# Side-chain variation in a minibinder against a DUF4248 protein

The starting design was a 94-residue minibinder, modelled with two helices lying against a DUF4248 domain-containing protein from Bacteroidaceae. All structures and changes in binding described here were computed, and none was measured.

Target sequence: MAVGSLSSSIKLTLNKKPFMNKTETALLYFPDSTPKVAVRHLMRWIARCAPLLHALEATGYHPCQKSFTCRQLQLVYLHLGEP

Starting binder sequence: SRRRAEYERKAQAIRQRVNKKESAVDEPGQKRADKAYNRFYVAKQAAKGGSPELKRIAAAKWNRYREVALQVDQQLDRLDRQRQRELIALALAN

The two are predicted to dock like this:
Amino acid sequence: MAVGSLSSSIKLTLNKKPFMNKTETALLYFPDSTPKVAVRHLMRWIARCAPLLHALEATGYHPCQKSFTCRQLQLVYLHLGEP
Amino acid sequence: SRRRAEYERKAQAIRQRVNKKESAVDEPGQKRADKAYNRFYVAKQAAKGGSPELKRIAAAKWNRYREVALQVDQQLDRLDRQRQRELIALALAN
Repeated sequence: MAVGSLSSSIKLTLNKKPFMNKTETALLYFPDSTPKVAVRHLMRWIARCAPLLHALEATGYHPCQKSFTCRQLQLVYLHLGEP
Repeated sequence: SRRRAEYERKAQAIRQRVNKKESAVDEPGQKRADKAYNRFYVAKQAAKGGSPELKRIAAAKWNRYREVALQVDQQLDRLDRQRQRELIALALAN
């Protein structure tokens, strides 16, 4: 199951932070890229992963959002792997 | 220290050089991905009536978008590995 399989340290981080900027998230996955490239790289990863995109859409996610909610970020980590 | 500062300067030069190559891949790559996605979107709208043929066309356009996006991301992954190799080599030289 999505949330139950995340590591304890990730769950603690998500519980303390109500949302995370998409740029901030992208730089966790691509720490050496420029912010613009990192965000577009992450967005293409999300778009290519149908189960993730469908799960995000069920939470009200829109691709134009600047941030992920805690639940949305948990879904990203579950489907794309923790960074 | 002078050694630490020189290391950081060399590391930043590596990052800047590879990041420039990343932008050169990503900018035109995203344009290609956007074009492929728009073609999928048009085909998806046309398929809303339920036609099996139009649904097959939309699925093919979706697969083309995925191929284009993957190609861009694979190029970026190669550049990311190049940057990491260069940074590791720099660290080992110090």

The binder faced a basic, largely helical surface formed by target K36, R40, R44 and R48. On binder helix 1, D26 and E27 formed salt bridges to this surface, Q30 hydrogen-bonded to target R44, and N19 and E22 met an adjoining loop. Binder helix 2 ran from Y65, beside target A47, to R83 and Q84, beside target D32. Each step tested one mutation on the working design, meaning the best variant up to that point. Residues belong to the binder unless identified as the target's.

## Step 1: D73N

When D73N was introduced, the predicted complex was far weaker. D73, on helix 2, had rested against target H41 and R44 and formed salt bridges with target R44 and R48. Asparagine has nearly the same shape but no charge, and the variant could not be placed reliably. The starting interface therefore seemed to depend on that charge, and D73 was retained.

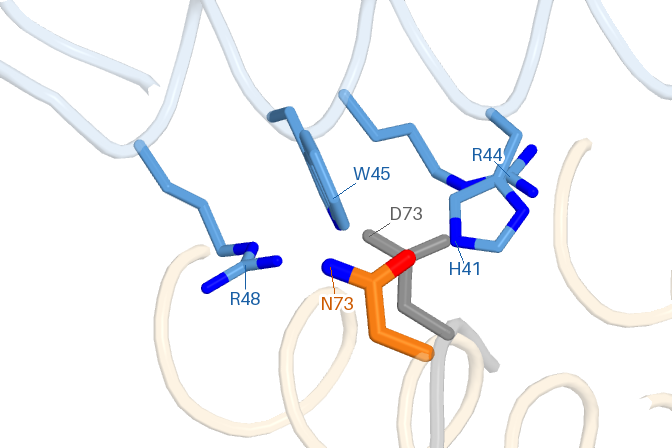
D73N overlaid on the earlier pose, with the old side chain in gray, the new one in orange, and target H41, R44, W45 and R48 in blue. In every panel, a dashed line is a polar contact in that particular model; the text goes by what most predictions agree on, which may be fewer bonds.

## Step 2: D26P

Introducing D26P gave a steep decline in predicted binding. D26, on helix 1, had lain against target V37 and R40 while pairing with the charges of target R40 and R44. No dependable binding mode emerged with proline, which probably both removed the salt bridges and disturbed the helix, since it cannot donate a backbone hydrogen bond.

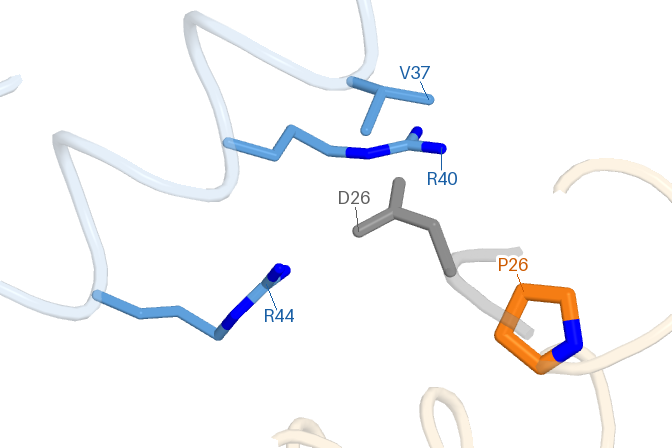
D26P superimposed on the earlier pose, beside target V37, R40 and R44.

## Step 3: E27D

The computed outcome for E27D, relative to the working design, was a gain. Aspartate kept both salt bridges from helix 1 to target K36 and R40, while E22 lost its packing against target S33 but remained hydrogen-bonded to it. A shorter acid may give up less flexibility on binding, although the contacts themselves did not explain the gain. E27D was carried forward.

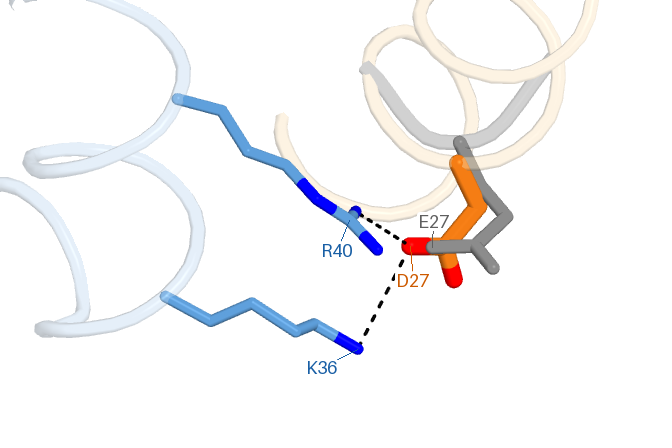
E27D shown with target K36 and R40.

## Step 4: D73N

D73N, now in the E27D background, was flagged for a large loss of predicted affinity. D73 had still been bridging target R44 and R48, and its amide counterpart again left the binder without a convincing placement. Shortening the acid on helix 1 had apparently not made this charge dispensable.

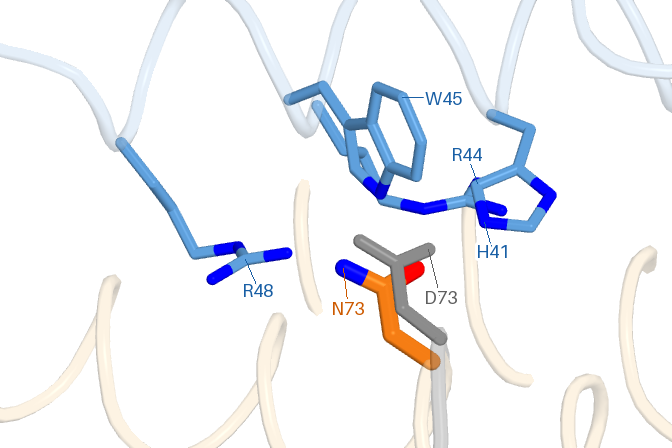
D73N laid onto the earlier pose, near target H41, R44, W45 and R48.

## Step 5: E22F

With E22F, the complex was expected to form much less readily. E22, on helix 1, had hydrogen-bonded to S33 in the target loop, and the variant's position on the target was uncertain. The phenylalanine side chain cannot make that bond, and its bulky nonpolar ring probably suited this polar spot poorly.

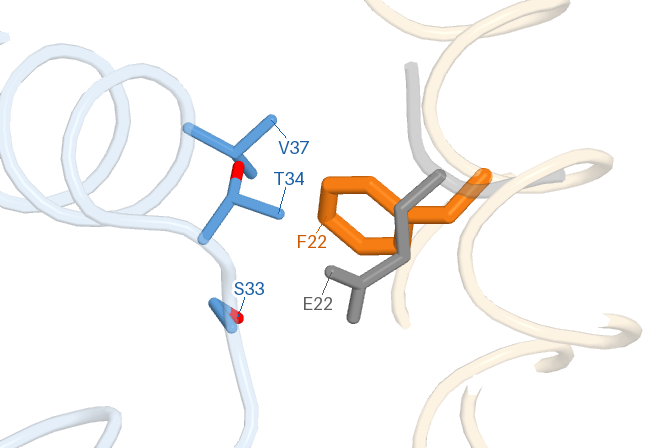
E22F overlaid on the earlier pose, with target S33, T34 and V37.

## Step 6: L76M

With L76M in place, the binder was predicted to bind far worse. L76, on helix 2, had nestled against target V37 and H41. Methionine only grazed those residues and target R44, and D73 also lost its packing against target H41. Hydrophobicity alone thus appeared insufficient, as the flexible, unbranched chain did not reproduce the fit of leucine.

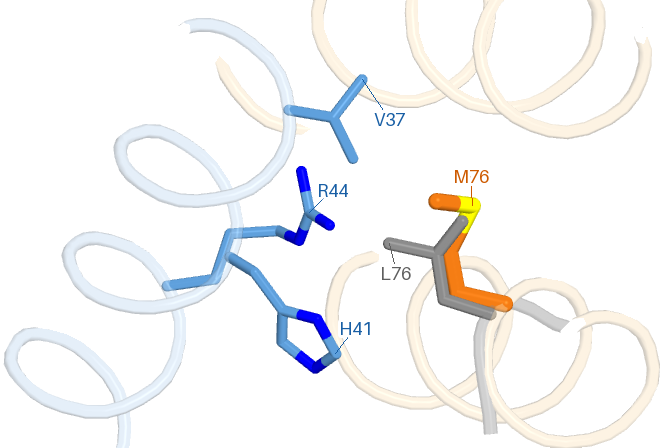
L76M shown with target V37, H41 and R44.

## Step 7: D26H

When D26H was introduced, the modelled complex was much weaker. The aspartate had engaged both target R40 and R44, whereas the histidine variant found no well-defined pose. Histidine is larger and mostly neutral. Together with the proline result, this suggested that a compact acid suited the space beside the two arginines.

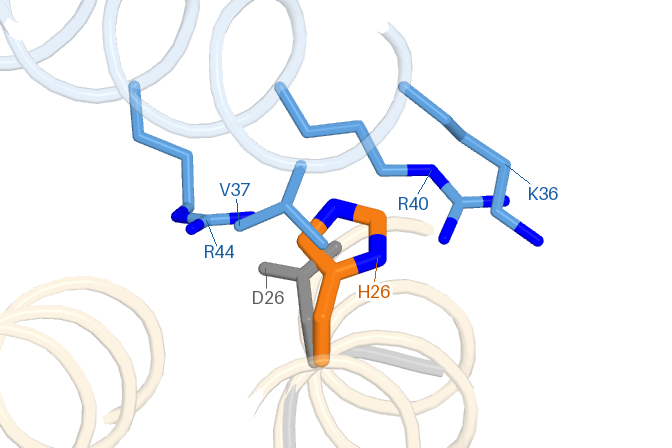
D26H superimposed on the earlier pose, among target K36, V37, R40 and R44.

## Step 8: D73H

Introducing D73H produced a sharp fall in predicted binding. Like asparagine, histidine removed the charge that had paired with target R44 and R48, and it also required room for a ring near target H41. Either change could have contributed, but there was no trustworthy structure to distinguish them.

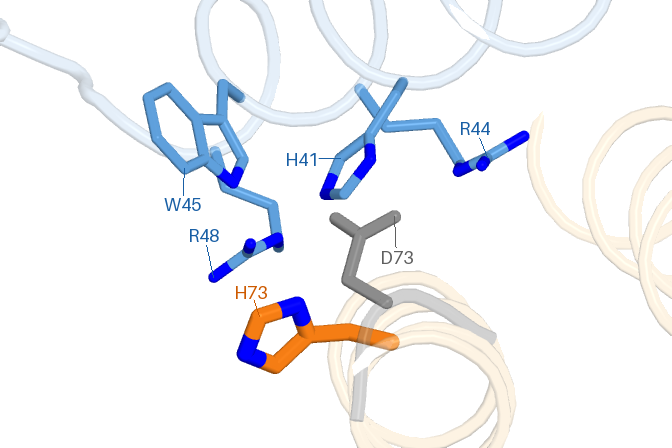
D73H laid onto the earlier pose, with target H41, R44, W45 and R48.

## Step 9: L76Y

The predicted outcome for L76Y, against the working design, was a heavy loss. Leucine had fitted against target V37 and H41, and the tyrosine variant could not be positioned with confidence. Its rigid ring may have been too large for a site that, judging also from methionine, was sensitive to shape.

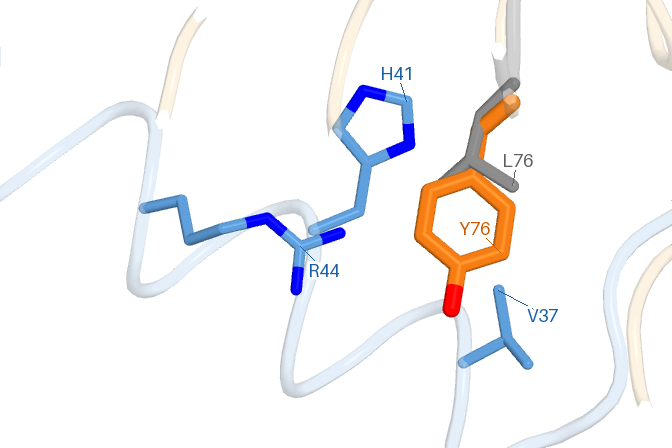
L76Y overlaid on the earlier pose, beside target V37, H41 and R44.

## Step 10: R66L

R66L registered as a gain in predicted affinity. R66, on helix 2, had made only marginal contact with target R48, a residue of like charge. Leucine settled against both target A47 and R48. It plausibly relieved repulsion while adding nonpolar contact, since the stem of an arginine offers a hydrocarbon surface. The working design became E27D/R66L.

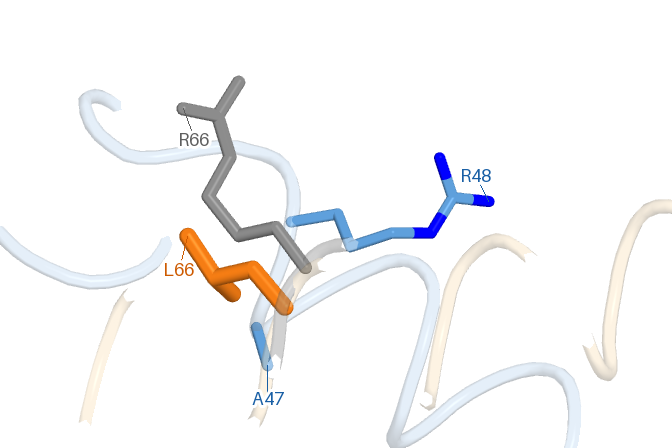
R66L shown with target A47 and R48.

## Step 11: V72I

After V72I, the complex was predicted to form far less readily. V72, on helix 2, had leaned on target R44, and no reliable arrangement was found with isoleucine. The mutation added only one methylene group, so the size of the effect hinted at very little spare room beside this arginine.

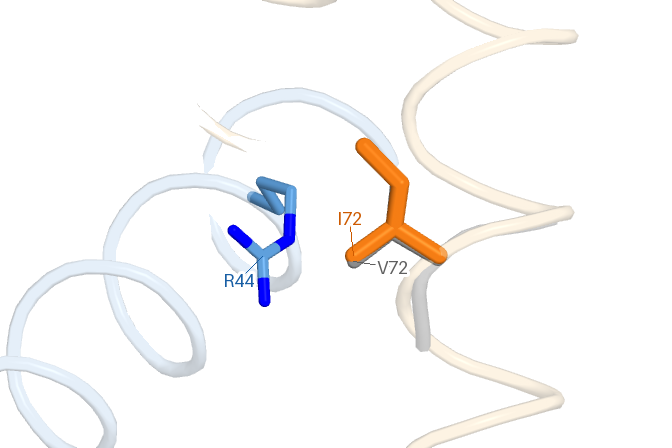
V72I superimposed on the earlier pose, next to target R44.

## Step 12: Y65L

Carrying Y65L, the binder was expected to bind much more poorly. Y65, on helix 2, had covered target A47, and the leucine variant lacked a credible pose. Leucine remained hydrophobic but may have lacked the reach and flat surface needed to meet so small a residue.

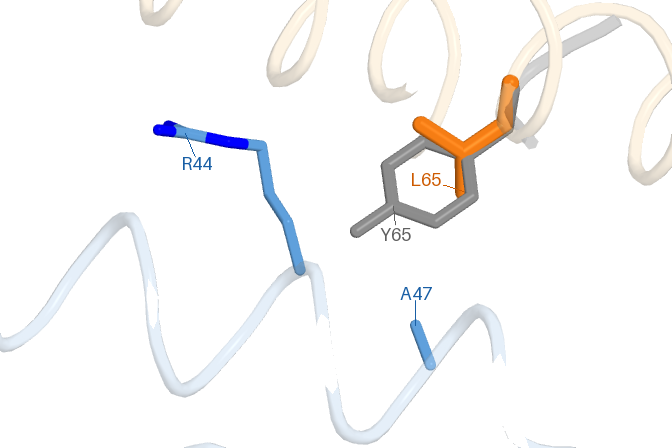
Y65L laid onto the earlier pose, with target R44 and A47.

## Step 13: D73N

When D73N was introduced into the E27D/R66L design, the predicted complex was tighter. The salt bridges and packing with target R44 and R48 were lost. N73 instead hydrogen-bonded to target R44 and to the backbone of target H41, against which it still rested. Two further hydrogen bonds appeared, one between the L66 backbone and target R48 and one between D77 and target H41.

This variant differed from that of step 4 only by R66L, so the reversal depended on position 66. Perhaps, with leucine supporting target R48 and the binder's nearby positive charge gone, an acid was no longer needed at position 73. D73N joined the working design.

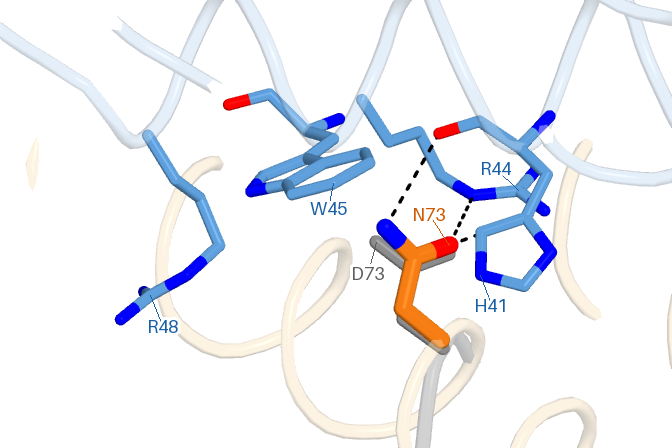
D73N shown with target H41, R44, W45 and R48.

## Step 14: A69W

Introducing A69W brought a large decline in computed binding. The methyl group of A69, on helix 2, had been tucked against target R44 and R48. The tryptophan variant had no dependable placement, most likely because its indole ring could not fit without displacing these arginines.

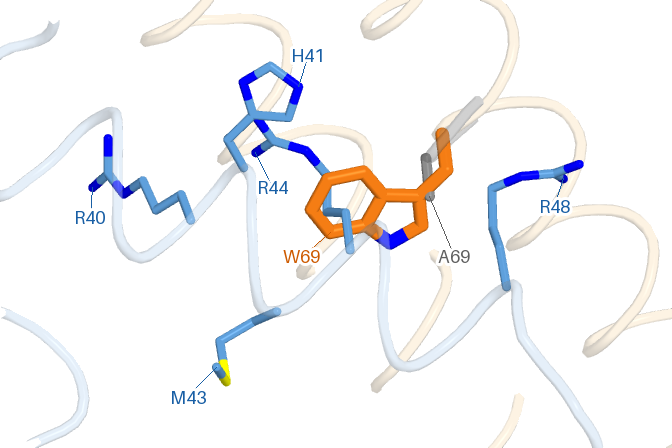
A69W overlaid on the earlier pose, among target R40, H41, M43, R44 and R48.

## Step 15: L66K

The modelled outcome for L66K, compared with the working design, was a large loss. Lysine preserved the backbone hydrogen bond and packing with target R48 but gave up the contact with target A47. It also returned a positive charge to this basic patch. That both lysine and arginine fared worse than leucine pointed to a preference for a nonpolar side chain.

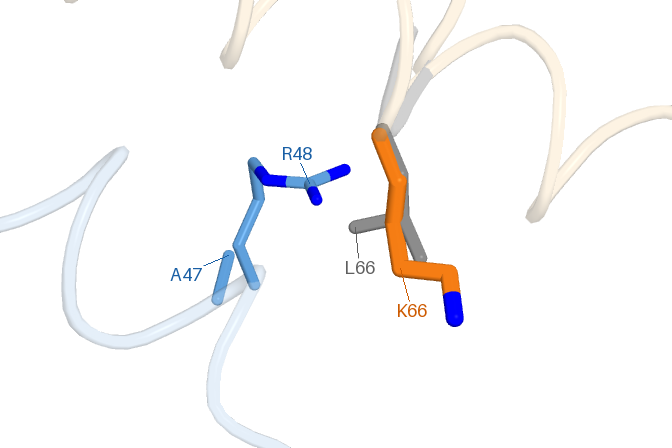
L66K shown with target A47 and R48.

## Step 16: Y65D

Y65D was flagged for a severe drop in predicted affinity. It removed the ring that had lain over target A47, and the binding mode became uncertain. Although the target surface was basic overall, the local partner was an alanine, so a short acid probably offered little in exchange for aromatic packing.

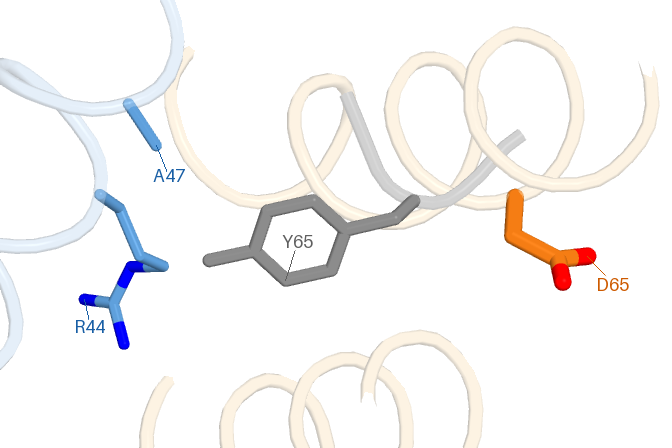
Y65D superimposed on the earlier pose, beside target R44 and A47.

## Step 17: A69V

With A69V, the complex was expected to form less readily. Valine touched target R44 and R48 as alanine had, and N73 gained packing against target R44, so the contacts did not account for the decline. Mild crowding or valine's lower helix propensity may have been responsible, and crowding would also fit the larger penalty for tryptophan. A69 was retained.

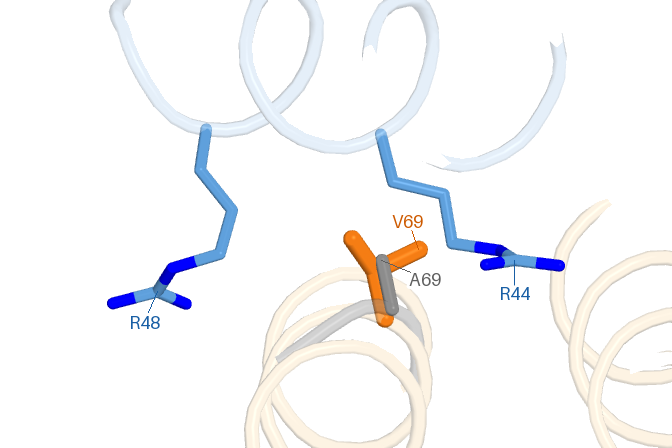
A69V shown with target R44 and R48.

## The E27D/R66L/D73N design

The best design overall carried E27D/R66L/D73N. It was predicted to bind far better than the starting design, and its interface was modelled with confidence.

Final binder sequence: SRRRAEYERKAQAIRQRVNKKESAVDDPGQKRADKAYNRFYVAKQAAKGGSPELKRIAAAKWNRYLEVALQVNQQLDRLDRQRQRELIALALAN

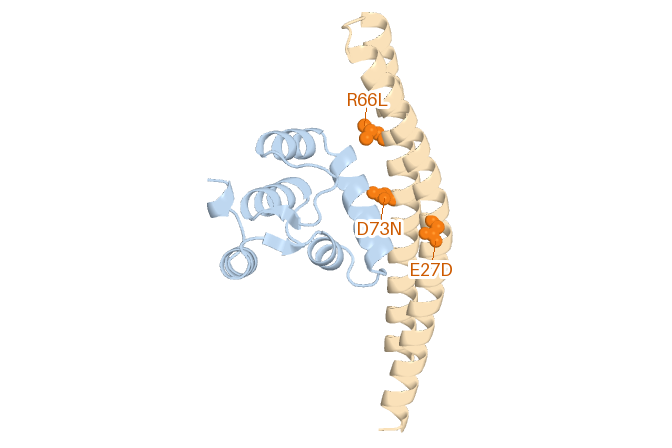
The whole final complex, with the target in pale blue, the binder in pale orange, and the side chains changed by E27D/R66L/D73N as orange spheres.

On helix 1, the predictions favored short acids at positions 26 and 27, facing target K36, R40 and R44, and a hydrogen-bonding side chain at 22, facing target S33. On helix 2 they favored closely fitted packing: tyrosine at 65 and leucine at 66 over target A47, alanine at 69 and valine at 72 against target R44, and leucine at 76 against target V37 and H41. Other contacts, including W62 with target A47 and L53, Q30 with target R40 and R44, and L70 with target R48, were present but untested.

At position 73, asparagine was preferred once leucine occupied 66, and aspartate while arginine did, so a rejected mutation can merit another test after its surroundings change. The predictions disfavored losing the acid at 26, placing a nonpolar ring at 22 or a positive charge at 66, removing the ring at 65, enlarging 69 or 72, and reshaping the side chain at 76.